Q: What is the target here, and what is the starting binder?

A: The target is a eukaryotic peptidyl-prolyl cis-trans isomerase, an enzyme that helps proteins fold by flipping the peptide bond before proline. The binder is a 75-residue minibinder, mostly helical with one strand. All structures and effects discussed here are calculated, the effects from interface scores, and none comes from an experiment.
Target sequence: MKVELFADVVPRAAENFRQFCTGEFRKDGVPIGFKGCTFHRVIKDFMIQGGDFVNGDGTGVCSIYRGVFGDENFKVKHSLPGFLSMANSGPNTNGCQFFITCSKCDWLDGKHVVFGKIIDGLLVMRKIENVPTGPNNKPKLPVIIAQCGEM
Starting binder: SDDDEDLEELLRELFREHRREGENFFYLFVARGDPEESRREMEDFFRRNGLPDAFERLERRFGDDLPEYFRRRLR

In silico complex, binder last:
């Protein structure tokens, strides 16, 4: 999948994603980020969620700003499939987890920060959306970000 | 270093060689189920992005091991 980040609109969320995508962020000298993490929660007709490289189950929190960071703005809406948005546990609780919309999700507008979009490879997202899932909408077989980085 | 580091370095080199000024794009290559499907998705990605020669260069350096790379990522 090819992604564009809205760094001009939401620079803090975009930079956080960028550093975890490239592996530039280091904790105790070790690069940490999205390579090797899963899409741990997949809901057909809604979204695919991943980026929990801390716990792998939706409970992990990490950002390049240490812990959580604030909702920068809600200027971009969940208006189409293929938008990247921050997962959270309420206002101003952004971390490492993100989701990609599989449909229009306008009930999330003003609650989740949209920071990017898929610009190529939407078919790959649709294939992930349709994987078999079990309890808690977890894919029955792992869906892993094998490689990621800057183009 | 292992095959993961080699692929990461090769991808970085290939994309840097073809990066246009002012472009700010990121890639995610996803492994799931069939490693050969993951290889085909990567090939299709390079073709759609106007980089078929870069993918041929990548395959030449990995030989036929690229599906096995994706297989190892699935555990």
């Amino acid at each position: 999948m090819k992604v564009e980040l809205f760094a001009d609109v939401v620079p803090r969320a975009a930079e956080n994603f960028r550093q975890f995508c490239t592996g530039e962020f280091r904790k105790d000298g070790v690069p940490i980020g999205f390579k090797g993490c899963t899409f741990h929660r997949v809901i057909k007709d809604f979204m695919i969620q991943g980026g929990d490289f801390v716990n792998g189950d939706g409970t992990g929190v990490c950002s390049i700003y240490r812990g959580v960071f604030g909702d920068e703005n809600f200027k971009v809406k969940h208006s189409l499939p293929g938008f990247l948005s921050m997962a959270n546990s309420g206002p101003n609780t952004n971390g490492c987890q993100f989701f990609i919309t599989c449909s229009k999700c306008d009930w999330l507008d003003g609650k989740h920060v949209v920071f990017g979009k898929i610009i190529d490879g939407l078919l790959v997202m649709r294939k992930i959306e349709n994987v078999p899932t079990g309890p808690n909408n977890k894919p029955k077989l792992p869906v892993i970000i094998a490689q990621c980085g800057e183009m | 270093s292992d095959d993961d580091e080699d692929l990461e370095e090769l991808l970085r080199e290939l994309f840097r060689e073809h990066r246009r000024e002012g472009e700010n794009f990121f890639y995610l290559f996803v492994a799931r189920g069939d490693p050969e499907e993951s290889r085909r998705e990567m090939e299709d990605f390079f073709r759609r992005n106007g980089l078929p020669d870069a993918f041929e260069r990548l395959e030449r350096r990995f030989g036929d091991d690229l599906p096995e790379y994706f297989r190892r990522r699935l555990r």

Q: Where does the binder sit?

A: In the model, its strand, residues 25 to 31, lies between two target strands. F25, Y27, F29 and A31 pair through their backbones with the target's 144–151 stretch, while F26 and L28 pair with V3 and M1. Helices flank this: D4 and E8 reach the target's K35, E37 and E41 reach K127, R48 reaches D120, and Y69 and F70 cover A146.

Q: Start with F25Y. F25 opens the binder's strand, packing on the target's K2, E4, I119 and M151 and pairing with M151's backbone. Can you tell me whether the change is predicted to improve or worsen binding?

A: Neither; it looks neutral in the prediction, and the running best stays as it is. Y25 keeps every one of those contacts. Tyrosine is phenylalanine plus a hydroxyl, so the aromatic packing probably carries over.

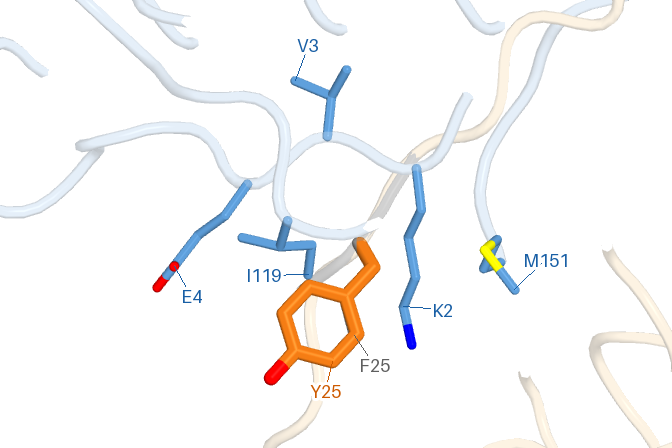
Close-up of F25Y, with the old side chain in gray, the new one in orange and the target's K2, V3, E4, I119 and M151 in blue. Here and below, any dashes link polar atoms that lie close in one sampled model; the text counts only contacts that most of the models share.

Q: The next candidate combines F25L, F29L and F45G. F29 packs on the target's Q147 and pairs with the backbone of A146 and Q147; F45, on helix 2, packs on M1, K2 and M151. What's the set likely to do to binding?

A: Likely diminish it, by prediction, so none of the three is kept. L25 no longer packs on M151, L29 keeps its contacts, and G45 only grazes D120. Binder Y69 also stops packing on Q147. Glycine has no side chain to fill the space F45 filled, which may contribute, but the three effects can't be separated.

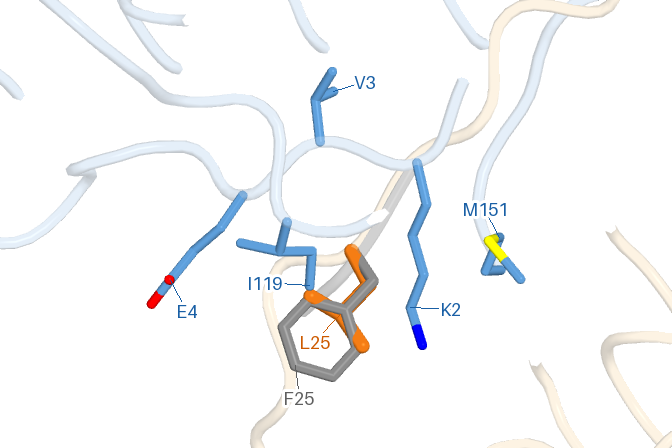
Close-up of F25L, with the target's K2, V3, E4, I119 and M151.

Q: Now F29L, A31Y and R73M together. A31 ends the strand, bonding to I144 backbone to backbone, and R73, on the last helix, packs on the target's A146. Say what this does to the predicted interaction with the target.

A: It loosens the predicted interaction, and the running best is unchanged. L29 and Y31 keep the old contacts, but M73 has no steady one. Elsewhere D4 loses a hydrogen bond to Q147 and R48 its packing on D120, while R32 and N49 shift their packing. Y31 gains nothing visible for its bulk, yet no single change can be blamed.

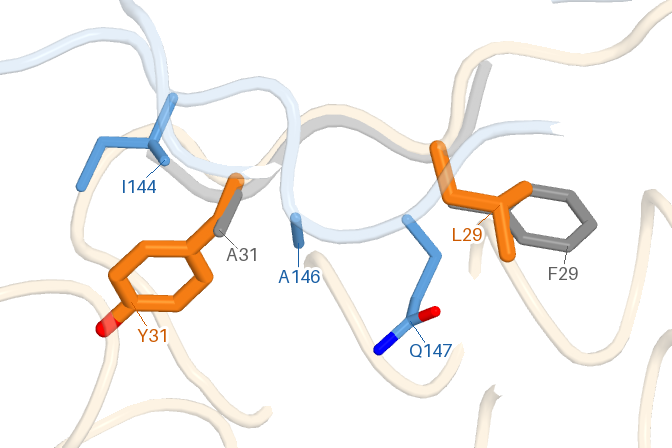
Close-up of F29L and A31Y, with the target's I144, A146 and Q147.

Q: The next candidate has A31Y again, with E41V and Y69S. E41 packs on the target's V124 and forms a salt bridge with K127. Y69 packs on Q147 and hydrogen-bonds to it and to A146's backbone. Does the set give better predicted affinity than the running best has?

A: No, far poorer predicted affinity, and the set is dropped. The model doesn't settle on one way of docking, so there are no new contacts to read. One plausible factor is that valine can't replace E41's negative charge beside K127, but the changes came together.

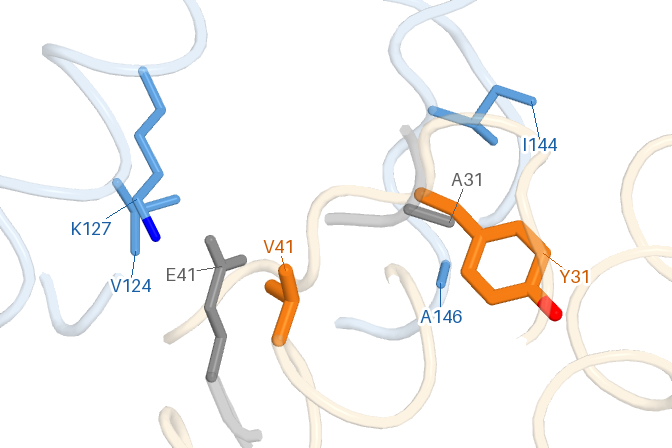
Close-up of A31Y and E41V, with the target's V124, K127, I144 and A146.

Q: Take R73F alone, then, at the position that packs on A146. Can you tell me whether it is predicted to improve or worsen binding?

A: Neither; it comes out about level, and R73 stays. F73 packs on G36 and I144 as well as A146, and Y69 now packs on A146, while D4 loses a hydrogen bond to Q147. Gains and losses may roughly cancel.

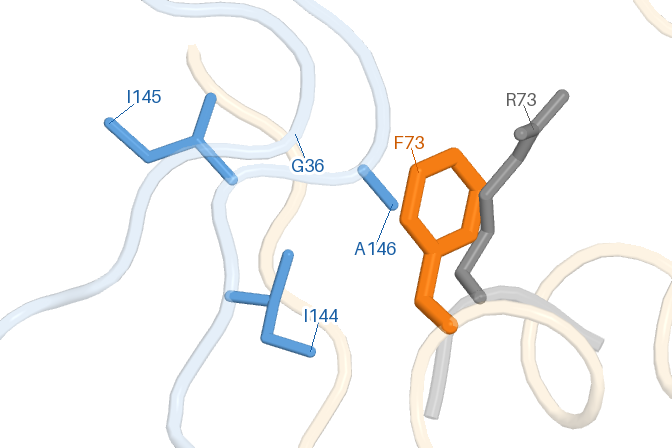
Close-up of R73F, with the target's G36, I144, I145 and A146.

Q: Next come L11H, R48Q and F70V. L11, on helix 1, packs on the target's Q147; R48 packs on D120 and forms a salt bridge with it; F70 packs on A146. What are they likely to do to binding?

A: Likely diminish it greatly, according to the prediction, so the running best stands. Again no dependable docked arrangement emerges. Glutamine lacks the charge for R48's salt bridge, and valine is smaller than phenylalanine; either could matter, and the candidate can't say which does.

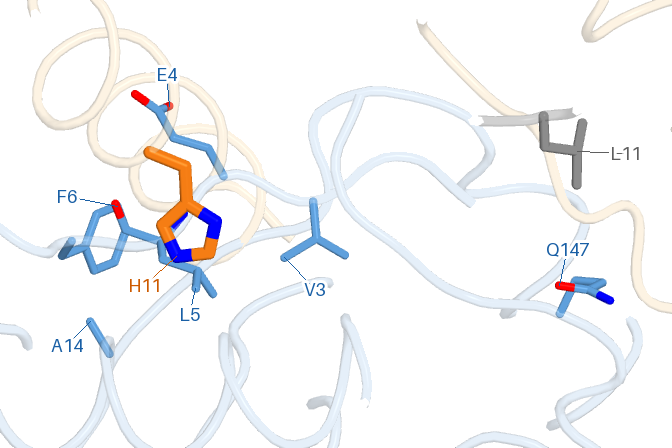
Close-up of L11H, the variant laid onto the earlier design's pose, with the target's V3, E4, L5, F6, A14 and Q147.

Q: Then R19K, F25L and A31L. R19 sits in the loop before the strand, packing on E150 and M151 and hydrogen-bonding through its side chain to M151's backbone. Say what the set does to the predicted interaction.

A: It loosens it, by prediction, and nothing is carried forward. K19 only brushes M151. L25 keeps F25's contacts, and L31 adds packing on A146, but Y69 and F70 lose packing on the target, as does R48. Lysine keeps the positive charge without arginine's broad, multiply bonding head group, a possible weakness here.

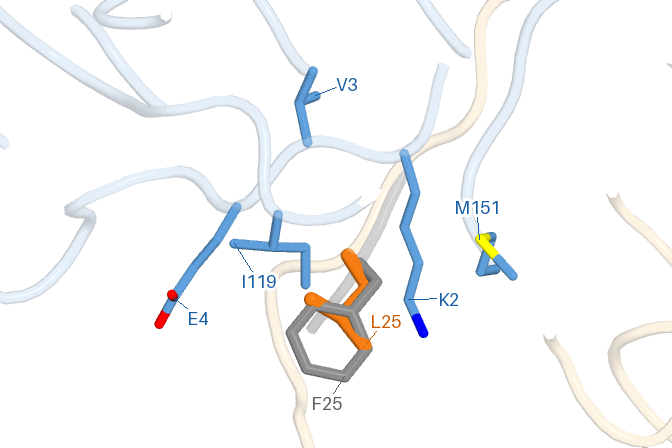
Close-up of F25L, with the target's K2, V3, E4, I119 and M151.

Q: What about R19N by itself? Does it give better predicted affinity than the running best has?

A: No, far poorer predicted affinity, so R19 stays. N19 barely reaches M151, and both the packing on E150 and the hydrogen bond to M151's backbone are gone. Asparagine is shorter and uncharged, which probably explains the loss beside the acidic E150. Here the effect belongs to this one change.

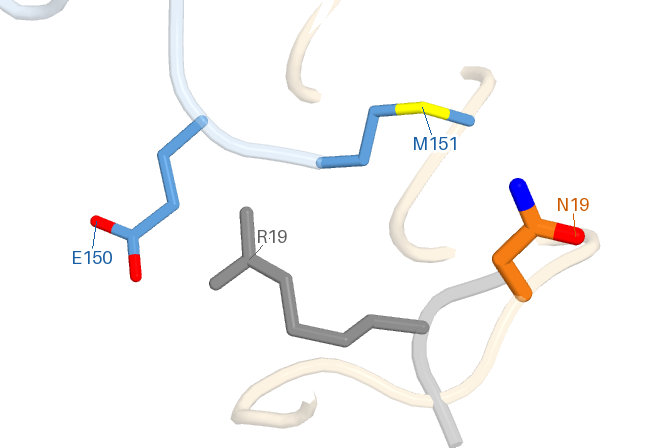
Close-up of R19N, with the target's E150 and M151.

Q: The next candidate carries D4N, N24Y and F25S. D4 forms a salt bridge with K35 and hydrogen-bonds to Q147 through both backbone and side chain. N24, just before the strand, has only slight contact with the target. Is the set predicted to improve or worsen binding?

A: Worsen it, by prediction; the running best holds. N4 has only faint contact with K35 and Q147. Y24 packs on R18, and binder E23 gains a salt bridge with K2, but S25 packs on K2 alone, though its backbone bond survives. Losing D4's charge and F25's aromatic ring probably both hurt, in unknown proportion.

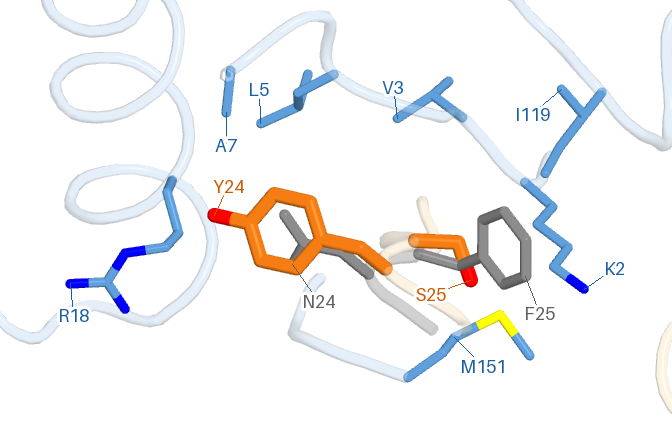
Close-up of F25S and N24Y, with the target's K2, V3, L5, A7, R18, I119 and M151.

Q: Now S1D, at the very start of the binder, where S1 has no steady contact with the target. What's it likely to do to binding?

A: Likely enhance it, by prediction, and D1 joins the running best. D1 has no steady target contact either, so the contacts don't explain the gain.

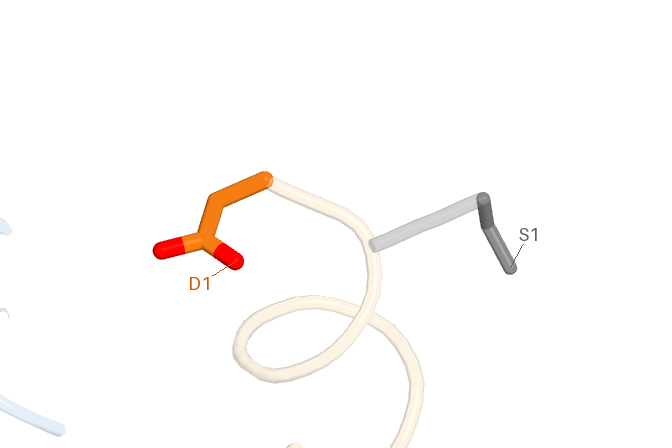
Close-up of S1D, the old binder laid onto the new pose, with no target residue near enough to be drawn.

Q: On that new background, R19N returns with Y27F and L28V. Y27 packs along the target's 147–151 stretch and pairs with G149's backbone; L28 pairs with M1's backbone and packs on V3 and I145. Say what this does to the predicted interaction.

A: It loosens it severely, by prediction, and the running best keeps all three original residues. No reliable docked arrangement comes out. R19N alone was already costly on the earlier background, so it may account for much of this; the effects of Y27F and L28V stay unknown.

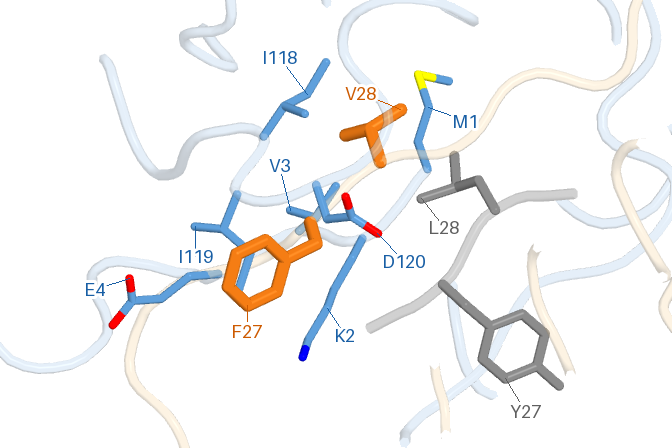
Close-up of L28V and Y27F, the variant laid onto the earlier design's pose, with the target's M1, K2, V3, E4, I118, I119 and D120.

Q: Next, E8L, F26N and F29Y. E8 forms a salt bridge with K35. F26 pairs with V3's backbone and packs on L5, R18, C21 and E150. Does the set give better predicted affinity than the running best has?

A: No, much poorer predicted affinity, and it goes no further. Docking is again unsettled. Putting polar asparagine where F26 packs on L5 and C21 is a likely problem, and leucine can't keep E8's salt bridge, but the shares can't be told apart.

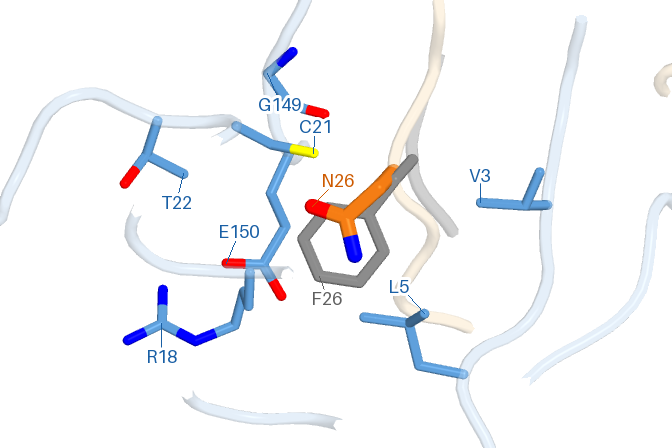
Close-up of F26N, with the target's V3, L5, R18, C21, T22, G149 and E150.

Q: And F26W alone, at that same position? Is it predicted to improve or worsen binding?

A: Worsen it, by a wide margin in the prediction, so F26 remains. Yet W26 keeps all of F26's contacts and adds packing on G149. The visible losses are elsewhere: D4's backbone hydrogen bond to Q147 and R48's packing on D120. The contacts at position 26 don't explain so large a drop.

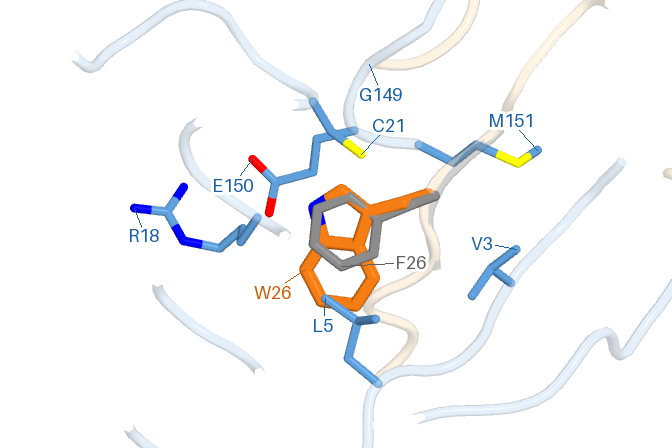
Close-up of F26W, with the target's V3, L5, R18, C21, G149, E150 and M151.

Q: Then E8Q, N24R and F25Y together. E8 bridges to K35, N24 only grazes E150, and F25 has its usual packing and backbone pairing. What are they likely to do to binding?

A: Likely enhance it, by prediction, and all three are carried forward. Q8 swaps the salt bridge for a hydrogen bond to K35, R24 sits near the like-charged R18, and Y25 keeps F25's contacts. None of that explains the gain. F25Y alone was neutral earlier, so the benefit may come from the others or from the combination.

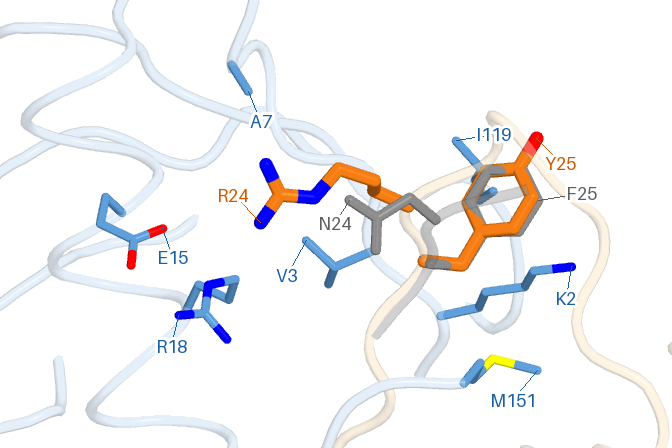
Close-up of F25Y and N24R, with the target's K2, V3, A7, E15, R18, I119 and M151.

Q: With those in place, F26W comes back alongside F55W and R73Q. F55, on helix 3, has no steady target contact, and R73 packs on A146. Say what this set does to the predicted interaction.

A: It tightens it, by prediction, and all three join the running best. W26 keeps F26's contacts, W55 still has no steady one, and Q73 only skims I144 and A146. Y69 gains packing on A146 while L28 loses its packing on I145. F26W did badly alone on the earlier background, so its effect seems to depend on its surroundings; the contacts don't show why.

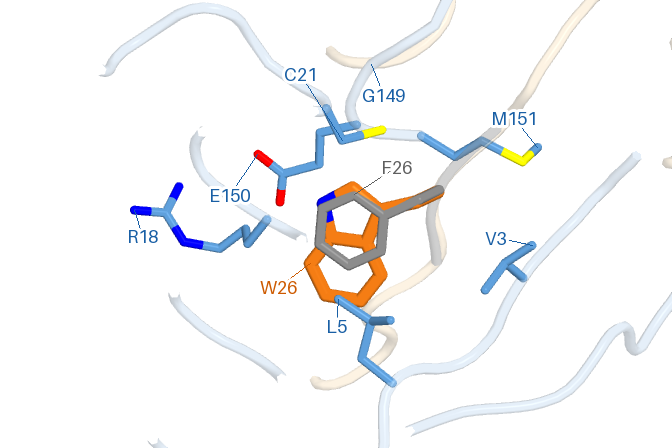
Close-up of F26W, with the target's V3, L5, R18, C21, G149, E150 and M151.

Q: R32F next. R32, just after the strand, packs on K127 and V143, with its positive charge close to K127's. Does the change give better predicted affinity than the running best has?

A: No, far poorer predicted affinity, and R32 stays. That is surprising locally: F32 removes the like charge and packs on K127, I128, V131 and V143. But D4's backbone bond to Q147, E41's packing on V124 and Y69's bond to A146's backbone all go. Better local packing may not make up for those losses.

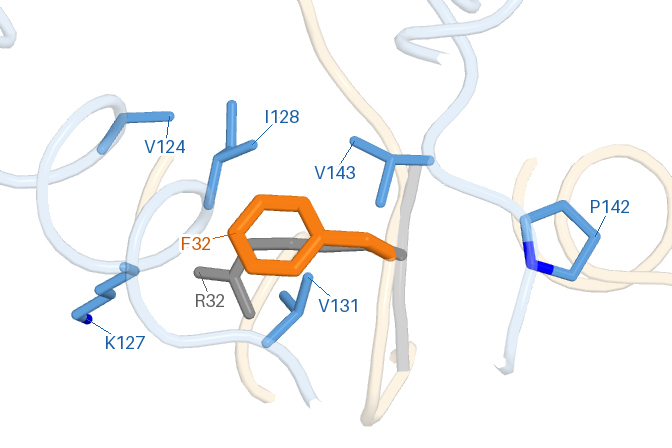
Close-up of R32F, with the target's V124, K127, I128, V131, P142 and V143.

Q: R32F also appears with D4Q and F45W. D4 has its salt bridge with K35 and hydrogen bonds to Q147, and F45 packs on M1, K2 and M151. Is this set predicted to improve or worsen binding?

A: Worsen it, again by a wide margin in the prediction, so the running best is unchanged. F32 makes the same contacts as before. Q4 packs on K35 and bonds to it through its backbone, but has no charge for a salt bridge, and W45 packs on M151 only. R32F was just as unfavorable alone, so it probably contributes heavily.

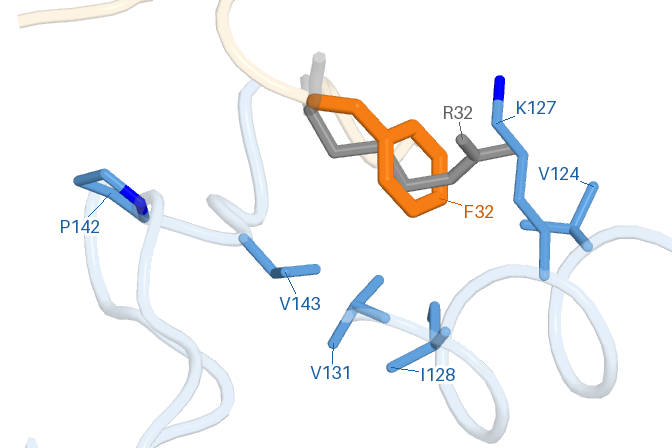
Close-up of R32F, in the candidate with D4Q and F45W, with the target's V124, K127, I128, V131, P142 and V143.

Q: So which design is the overall best?

A: The one carrying S1D, E8Q, N24R, F25Y, F26W, F55W and R73Q. It is predicted to be far better than the start. In its final model, R24 forms a salt bridge with the target's E150.
Final binder: DDDDEDLQELLRELFREHRREGERYWYLFVARGDPEESRREMEDFFRRNGLPDAWERLERRFGDDLPEYFRRQLR

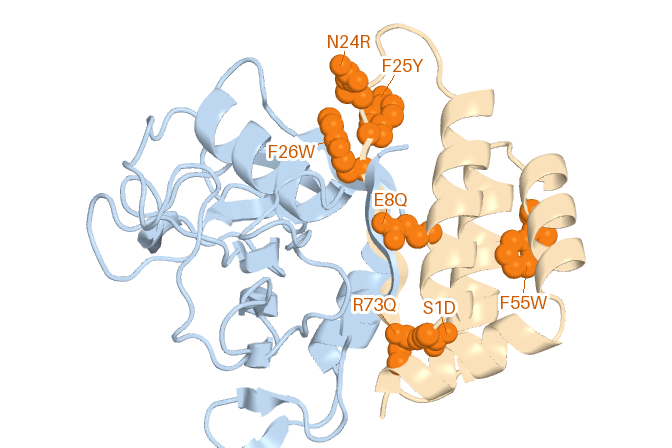
The whole final complex, with the target in pale blue, the binder in pale orange, and the side chains that differ from the start as orange spheres.

Q: What, then, does this target want from a binder?

A: The predictions favor a strand that pairs with both target strands, with an aromatic at 25: tyrosine matches phenylalanine there, while the sets containing leucine or serine all fare worse. Position 26 suits a large aromatic, but tryptophan's value depends on the rest of the design, and asparagine appears only in a failing set.

The clearest single lesson is arginine at 19, beside E150 and M151: asparagine alone is very costly, and lysine does poorly in company. Arginine at 32 is also worth keeping, despite K127 nearby, since phenylalanine fails there alone and in combination.

With less certainty, because the changes came in groups, the predictions favor an acid at 4 facing K35, an acid at 41 facing K127, arginine at 48 facing D120, phenylalanine at 45, tyrosine at 69 and small alanine at 31. Position 8 accepts glutamine in a successful set, so a charge isn't essential there. Position 73 is forgiving: phenylalanine is neutral, and glutamine sits in a successful set.

What to avoid is trading away a charge or an aromatic ring at these contacts, or judging a change by its local packing alone. F32 packs more widely and still loses, while D1 touches nothing and is still predicted to help.